Biochemist: The target is bacterial mannose-1-phosphate guanylyltransferase 1: MGEREVEIRVEKPWGHERIWANTDRYVGKLLVIETGKRLSLQYHRIKDETILVLRGVLRLELEDDSGALVAHELGPGEHRRIPTGRRHRFSAIERAELVEVSTPELDDVVRIEDDFGREGTSNP

The starting antibody Fv, with each chain numbered sequentially, is: VH: QITLKESGPTLVKPTQTLTLTCTFSGFSLSTSEMMVSWIRQPPGKALEWLALILSDLGTANNPSLKSRLTVTKDTSKNQVVLTMTNMDPVDTATYYCARDTGRISLAYWGQGTLVTVSS VL: DIQMTQSPSSLSTSVGDRVTITCRASQGIGRNLAWYQQKPGKAPKLLIYEASNLASGVASRFSGSGSGTDFTFTISSLQPEDVATYFCQQNLGGTATFGQGTKLEIK

Modelled complex:
Amino acid sequence: MGEREVEIRVEKPWGHERIWANTDRYVGKLLVIETGKRLSLQYHRIKDETILVLRGVLRLELEDDSGALVAHELGPGEHRRIPTGRRHRFSAIERAELVEVSTPELDDVVRIEDDFGREGTSNP
Amino acid sequence: QITLKESGPTLVKPTQTLTLTCTFSGFSLSTSEMMVSWIRQPPGKALEWLALILSDLGTANNPSLKSRLTVTKDTSKNQVVLTMTNMDPVDTATYYCARDTGRISLAYWGQGTLVTVSS
Amino acid sequence: DIQMTQSPSSLSTSVGDRVTITCRASQGIGRNLAWYQQKPGKAPKLLIYEASNLASGVASRFSGSGSGTDFTFTISSLQPEDVATYFCQQNLGGTATFGQGTKLEIK
Repeated sequence: MGEREVEIRVEKPWGHERIWANTDRYVGKLLVIETGKRLSLQYHRIKDETILVLRGVLRLELEDDSGALVAHELGPGEHRRIPTGRRHRFSAIERAELVEVSTPELDDVVRIEDDFGREGTSNP
Repeated sequence: QITLKESGPTLVKPTQTLTLTCTFSGFSLSTSEMMVSWIRQPPGKALEWLALILSDLGTANNPSLKSRLTVTKDTSKNQVVLTMTNMDPVDTATYYCARDTGRISLAYWGQGTLVTVSS
Repeated sequence: DIQMTQSPSSLSTSVGDRVTITCRASQGIGRNLAWYQQKPGKAPKLLIYEASNLASGVASRFSGSGSGTDFTFTISSLQPEDVATYFCQQNLGGTATFGQGTKLEIK
């Protein structure tokens, strides 16, 4: 039997995710972030990820080496690694579609600030 | 009240595999964003982080130990198990488990267990 | 790997003196640094997390500062009960590393 990844759609208060690869070594997912919405300010204890913007305009806040959050605007074709442990937040300036590839730790999220009351949880 | 306790052999011969169990209470790996870390300290020397286990999904190991380490859990027993292969006298140390809560770090430690590796 | 260089390795000073211990990371770690106190025969005790935050129940004479690569731990007025070894630790995701420790003694 060949391996098959089952696509899983996860509804979020800011849009949705589609998990299209989920193995013991890596995860691939699509995030769709509706215009003007933002994700939680968060970091990962183990998970290491890279995002690639497909459509729209993403504002990425990402912690630098000094501990300051620095804002970046990313358009289609642009990509950025989010190293383990760095605080980050995604916001859609224009409805954004992005691919995330990561190590397999799906539940590894620590939320610091959240527009939707999910601080301190990993709940969807 | 949060507690952790290490258990296992106190004497191991060179080349043998060490298995240590961390039994904890006051929190659960099955229902929260909890991690458990293993740390060791050779007598009179610095602390060395060994490994952690995240709730249900992952582990991270100290790369200098080259896959000698395996960490597993048994959530029904509130236990985390460290396995370390090919023990050597230089691995003689006190071994600790600790609750790891990310940026707040290691606020709760077990008492530690001394493991001596000799022939 | 992120290396943590801690100094000094030992320090002998008098009750009431100000004590300063430093820790340098081999690369930027933001504020992901903790300080621990360890007394002989005991497990380490967390004193400072996120570089400058006092852990619960820790005396106000202890403080920490820094970000990026350079971090400082201070005891404003040394007390007899502060005789211990002190460790820094980086906890910027994935792996963690400790400094080599500073043994603090009273003259």

Structural biologist: All structures and binding outcomes here are computed predictions, not assay measurements.

Biochemist: The first mutant has glycine in place of VH Arg103 in CDR-H3. The arginine forms a salt bridge with target Glu63, hydrogen-bonds to the Gly85 backbone and lies against Tyr43 and the like-charged Arg87, while its own backbone bonds to Tyr43. Does this edit enhance binding?

Structural biologist: No, it sharply reduces predicted binding. No reliable pose emerges, probably because glycine gives up all those side-chain contacts.

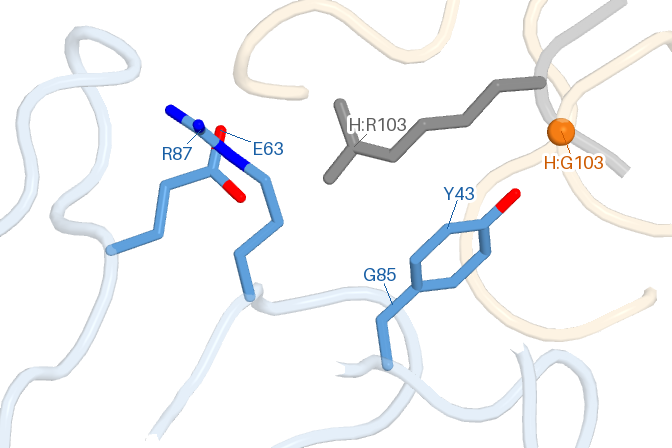
Glycine in place of VH Arg103, with the old side chain gray, the new residue orange, and target Tyr43, Glu63, Gly85 and Arg87 blue. These views use one predicted model apiece and draw its polar contacts as dashes; the text counts only contacts that most of the models share.

Biochemist: VL Gly93 in CDR-L3 only grazes target Arg45, Thr84 and Gly85. Would tyrosine in its place make a stronger or a weaker candidate?

Structural biologist: Much weaker, the prediction suggests. The binder's placement becomes uncertain, and there may be no room for a ring beside these target loops.

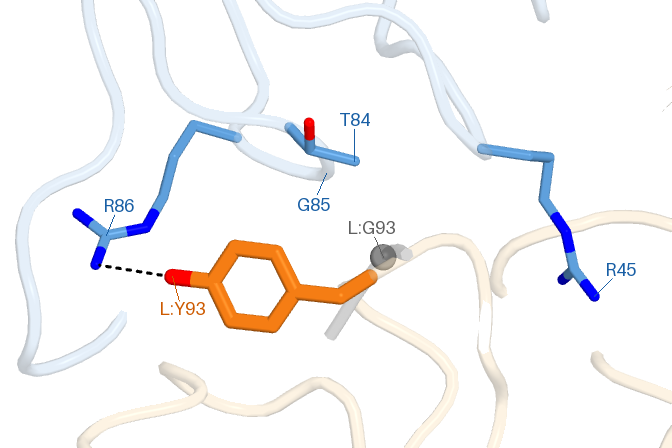
Tyrosine in place of VL Gly93, with target Arg45, Thr84, Gly85 and Arg86.

Biochemist: VL Gly30 in CDR-L1 shares a backbone-to-backbone hydrogen bond with target Asp65. Rank arginine in its place against the current lead, still the starting design.

Structural biologist: The lead is predicted to bind far more strongly. The mutant has no convincing pose; perhaps a long, positive side chain disturbs that close backbone approach.

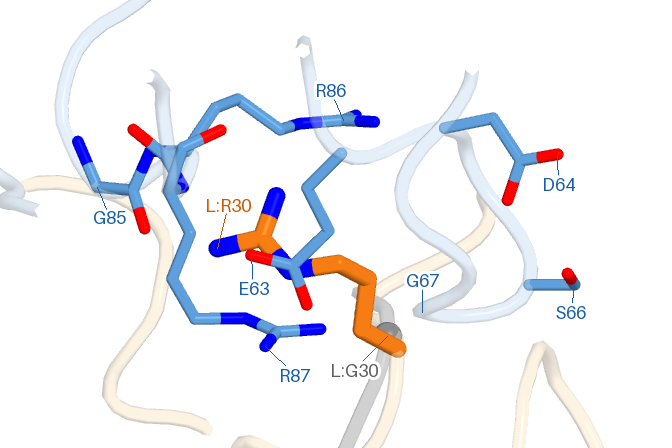
Arginine in place of VL Gly30, overlaid on the earlier pose, with target Glu63, Asp64, Ser66, Arg86 and Arg87.

Biochemist: VH Glu33 in CDR-H1 hydrogen-bonds to target Ser122, including its backbone. How does methionine in its place compare with the current lead?

Structural biologist: It falls far short in predicted affinity, with no dependable pose. Methionine presumably loses those bonds while still taking up space.

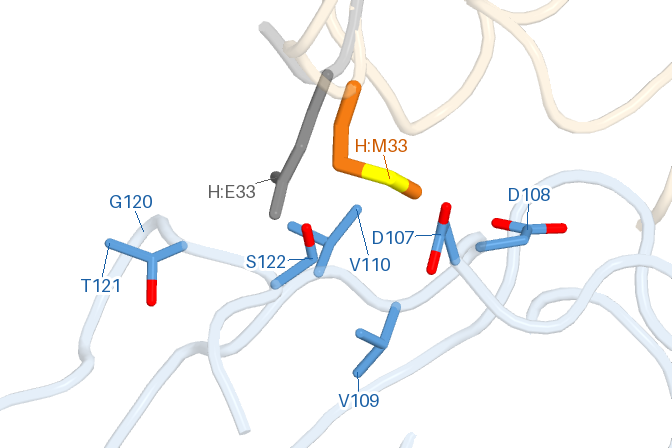
Methionine in place of VH Glu33, overlaid on the earlier pose, with target Val109, Val110, Thr121 and Ser122.

Biochemist: Back to VL Gly93 and its light contact with target Arg45, Thr84 and Gly85. Does glutamine in its place make a better or a worse binder?

Structural biologist: A much worse one, as modelled, and its position is unclear. Since flexible glutamine fares like tyrosine, the site may need glycine's smallness or backbone freedom.

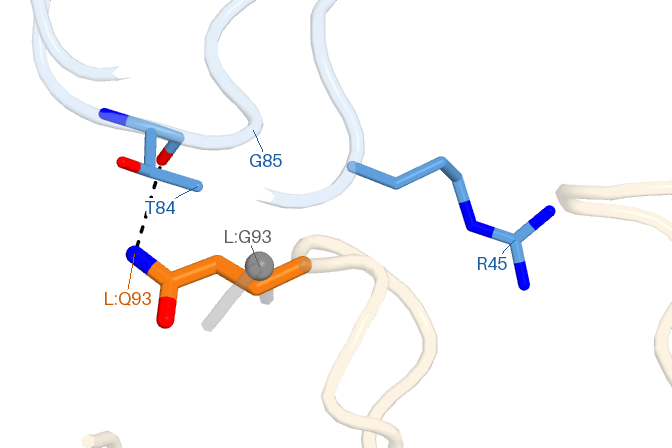
Glutamine in place of VL Gly93, with target Arg45, Thr84 and Gly85.

Biochemist: The backbone of VL Gly28 in CDR-L1 hydrogen-bonds to target Arg86. Does threonine in its place enhance binding?

Structural biologist: No, computed binding drops steeply, leaving no trustworthy pose. Branched threonine may disfavor the loop shape that presents this bond.

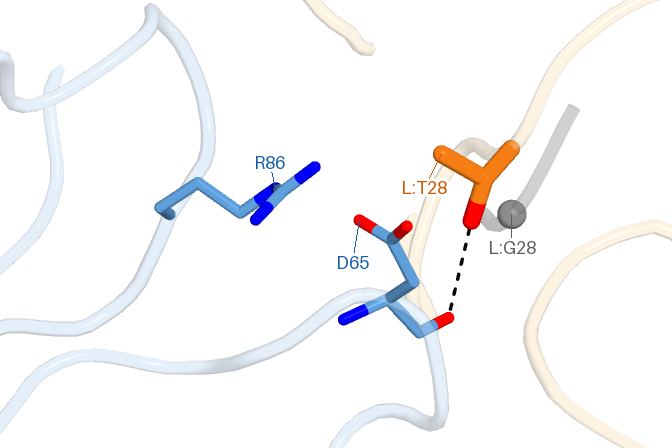
Threonine in place of VL Gly28, with target Asp65 and Arg86.

Biochemist: Next is isoleucine in place of VH Arg103, the partner of target Tyr43, Glu63, Gly85 and Arg87. A stronger or a weaker candidate?

Structural biologist: Far weaker in the prediction, without a settled pose. Hydrophobic bulk apparently cannot replace arginine's reach, charge and hydrogen bonding.

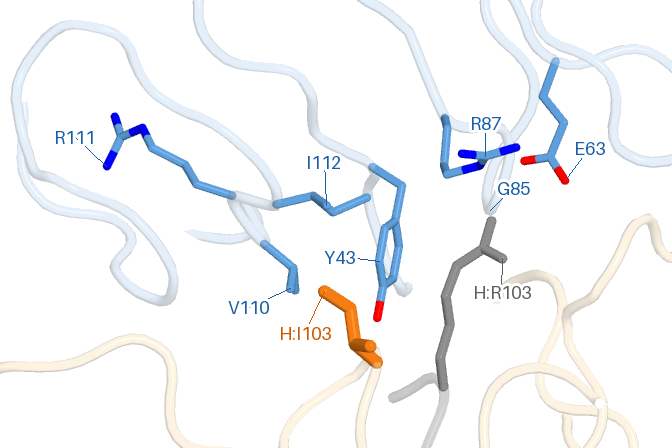
Isoleucine in place of VH Arg103, with target Tyr43, Glu63, Gly85 and Arg87.

Biochemist: VH Leu54 in CDR-H2 rests against target Ile46, Glu105 and Asp108. Which binds more strongly, a mutant with aspartate in its place or the current lead?

Structural biologist: The lead, by a wide predicted margin. The mutant cannot be placed reliably. Aspartate probably sacrifices nonpolar packing and brings negative charge toward two acidic residues.

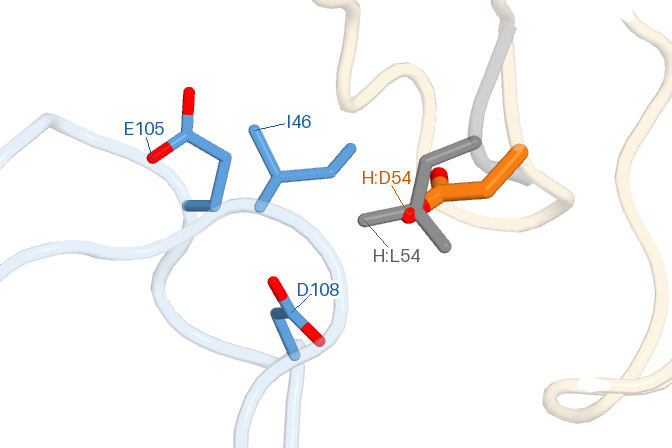
Aspartate in place of VH Leu54, with target Ile46, Glu105 and Asp108.

Biochemist: How does glycine in place of VH Glu33, the hydrogen-bond partner of target Ser122, compare with the current lead?

Structural biologist: It outperforms the lead in predicted binding and is carried forward. Glycine just brushes target Val110, and VH Ser32 now sits against target Thr121. Methionine also removes the charge yet fares badly, so the gain probably comes from extra room or flexibility.

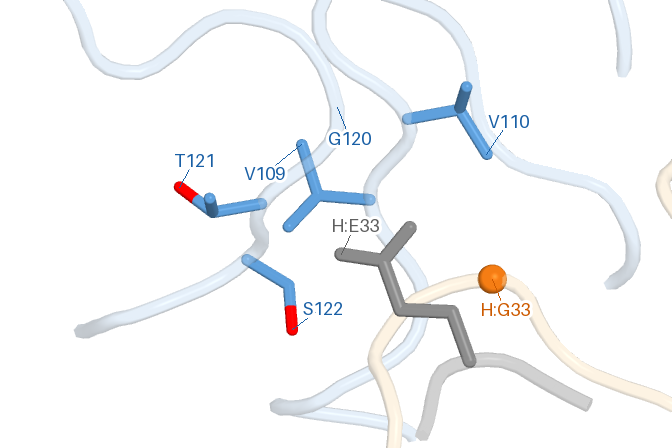
Glycine in place of VH Glu33, with target Val110, Thr121 and Ser122.

Biochemist: In this new lead, VL Leu92 in CDR-L3 leans on target Gly85. Does glutamate in its place make a better or a worse binder?

Structural biologist: A far worse one, by prediction, with no clear pose. A charged group is likely a poor substitute for leucine against the target's backbone.

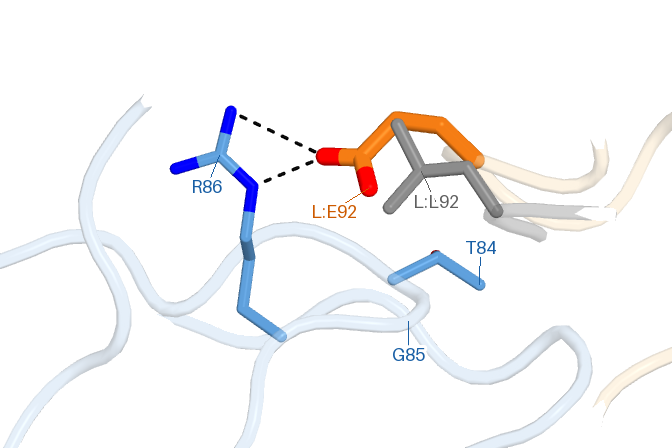
Glutamate in place of VL Leu92, with target Thr84, Gly85 and Arg86.

Biochemist: Its neighbor, VL Asn91, has only marginal contact with target Arg45. Does tryptophan in its place enhance binding?

Structural biologist: No, predicted binding is essentially unaltered, so the edit is not kept. The ring packs against target Tyr43 and Arg45, VH Arg103 meets target Ile112, and VL Asn32 bonds to the backbone of target Gly85. However, VH Arg103 loses its bonds to target Glu63 and Gly85, along with its closeness to the positive Arg87. The gains and losses may cancel.

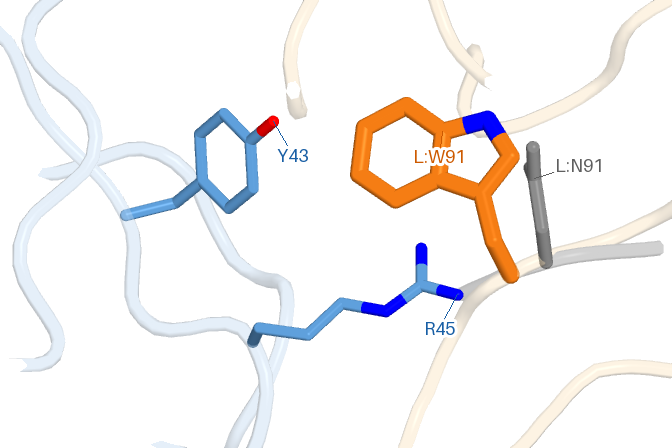
Tryptophan in place of VL Asn91, with target Tyr43 and Arg45.

Biochemist: VL Ala96, also in CDR-L3, scarcely reaches target Arg45. Would tryptophan in its place make a stronger or a weaker candidate?

Structural biologist: Stronger, the prediction suggests, and it joins VH Gly33 in the lead. The tryptophan and VH Asp100 now pack against target Arg45, which gains a hydrogen bond from the VL Gly94 backbone. VH Ala60 meets target Ile46, although VH Ser32 loses its contacts with target Val109 and Thr121. Aromatic rings suit arginine's flat, charged end, so enclosing Arg45 plausibly explains the gain.

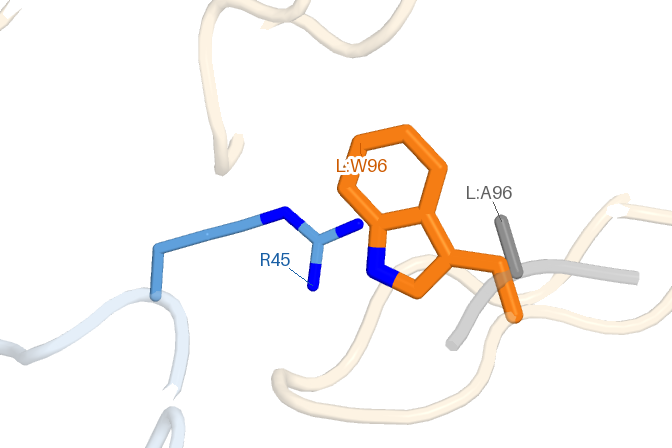
Tryptophan in place of VL Ala96, with target Arg45.

Biochemist: Here VH Arg103 still engages target Tyr43, Glu63, Gly85 and Arg87. Rank glycine in its place against this updated lead.

Structural biologist: The lead is expected to bind far more strongly. The mutant again lacks a credible pose, so better packing elsewhere apparently cannot make up for this arginine.

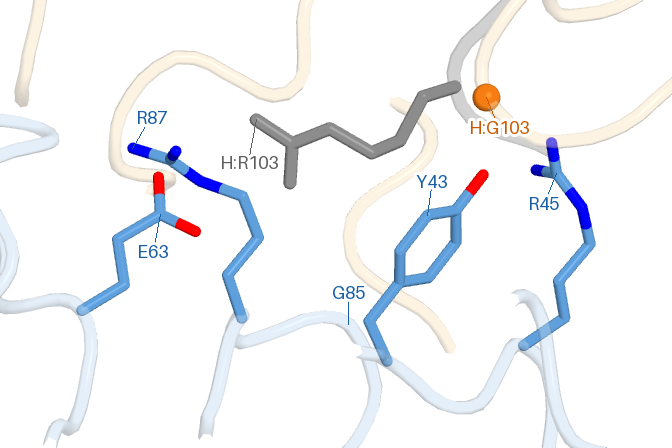
Glycine in place of VH Arg103, with target Tyr43, Arg45, Glu63, Gly85 and Arg87.

Biochemist: VH Leu52 in CDR-H2 nestles against target Arg45 and Ile46. How does glutamine in its place compare with the current lead?

Structural biologist: It falls far short in computed affinity, and its placement is unresolved. A polar amide probably suits Ile46 and the carbon stem of Arg45 less well.

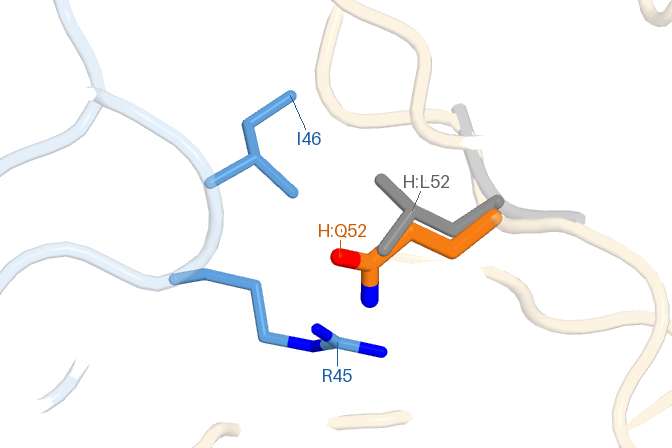
Glutamine in place of VH Leu52, overlaid on the earlier pose, with target Arg45 and Ile46.

Biochemist: Now take phenylalanine in place of VH Arg103, which pairs with target Glu63 and lies against Tyr43 and Arg87. A better or a worse binder?

Structural biologist: Much worse, as modelled, with no firm pose. A ring might pack there, but like glycine and isoleucine it offers no salt bridge or side-chain hydrogen bond, which may be their shared problem.

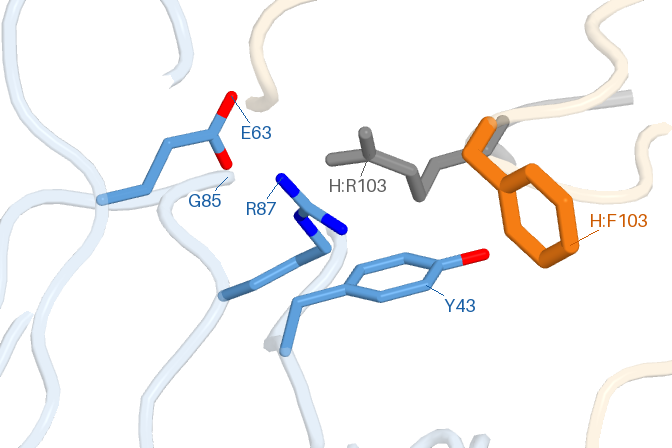
Phenylalanine in place of VH Arg103, with target Tyr43, Glu63, Gly85 and Arg87.

Biochemist: VH Thr59 in CDR-H2 only skims target Ile46. Does lysine in its place enhance binding?

Structural biologist: Yes, it enhances predicted binding and is carried forward. Lysine also only skims Ile46, and VH Leu54 loses its packing on that target residue, so the contacts do not explain the gain.

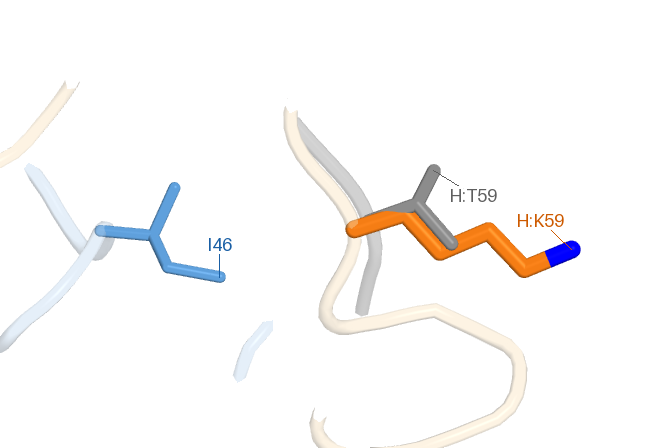
Lysine in place of VH Thr59, with target Ile46.

Biochemist: VH Ser32 in CDR-H1 now hydrogen-bonds to target Ser122. Would asparagine in its place make a stronger or a weaker candidate?

Structural biologist: Neither; they look equivalent in the prediction, so serine stays. Asparagine bonds to target Asn123 instead, seemingly an even trade.

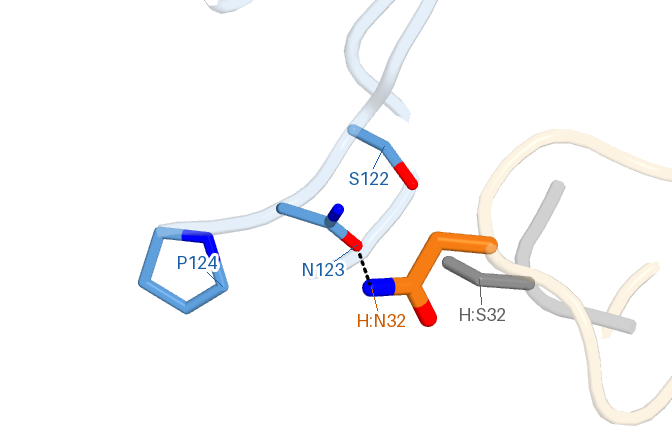
Asparagine in place of VH Ser32, with target Ser122, Asn123 and Pro124.

Biochemist: Which design is best overall?

Structural biologist: The one with glycine in place of VH Glu33, lysine in place of VH Thr59 and tryptophan in place of VL Ala96. It is predicted to bind far better than the start, with moderate confidence in the modelled interface: VH: QITLKESGPTLVKPTQTLTLTCTFSGFSLSTSGMMVSWIRQPPGKALEWLALILSDLGKANNPSLKSRLTVTKDTSKNQVVLTMTNMDPVDTATYYCARDTGRISLAYWGQGTLVTVSS VL: DIQMTQSPSSLSTSVGDRVTITCRASQGIGRNLAWYQQKPGKAPKLLIYEASNLASGVASRFSGSGSGTDFTFTISSLQPEDVATYFCQQNLGGTWTFGQGTKLEIK

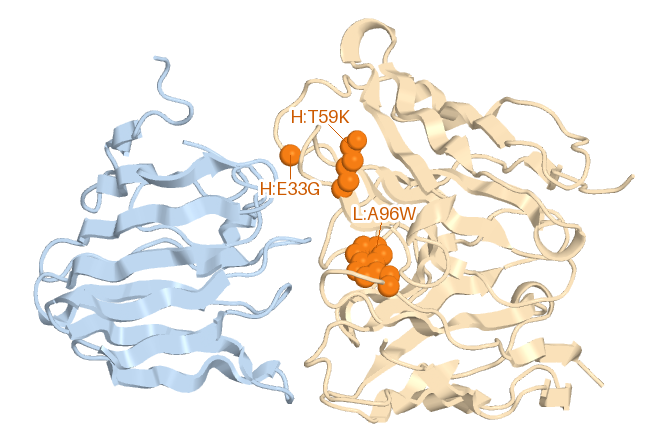
The final complex, with the target pale blue, the binder pale orange and side chains that differ from the start as orange spheres.

Biochemist: What does this target want from a binder?

Structural biologist: The predictions favor two anchors. One is arginine at VH 103, reaching target Tyr43, Glu63 and Gly85. The other surrounds target Arg45, with a salt bridge from VH Asp100, backbone bonds from VL Gly94, and packing from VH Met35, VH Leu52 and VL Trp96.

Around these, they favor leucine at VH 54 and VL 92, glycine at VH 33 and at VL 28, 30 and 93, and, for unclear reasons, lysine at VH 59. They argue against putting bulk at those glycines, making the three leucines polar or acidic, or exchanging VH Arg103 for a nonpolar residue.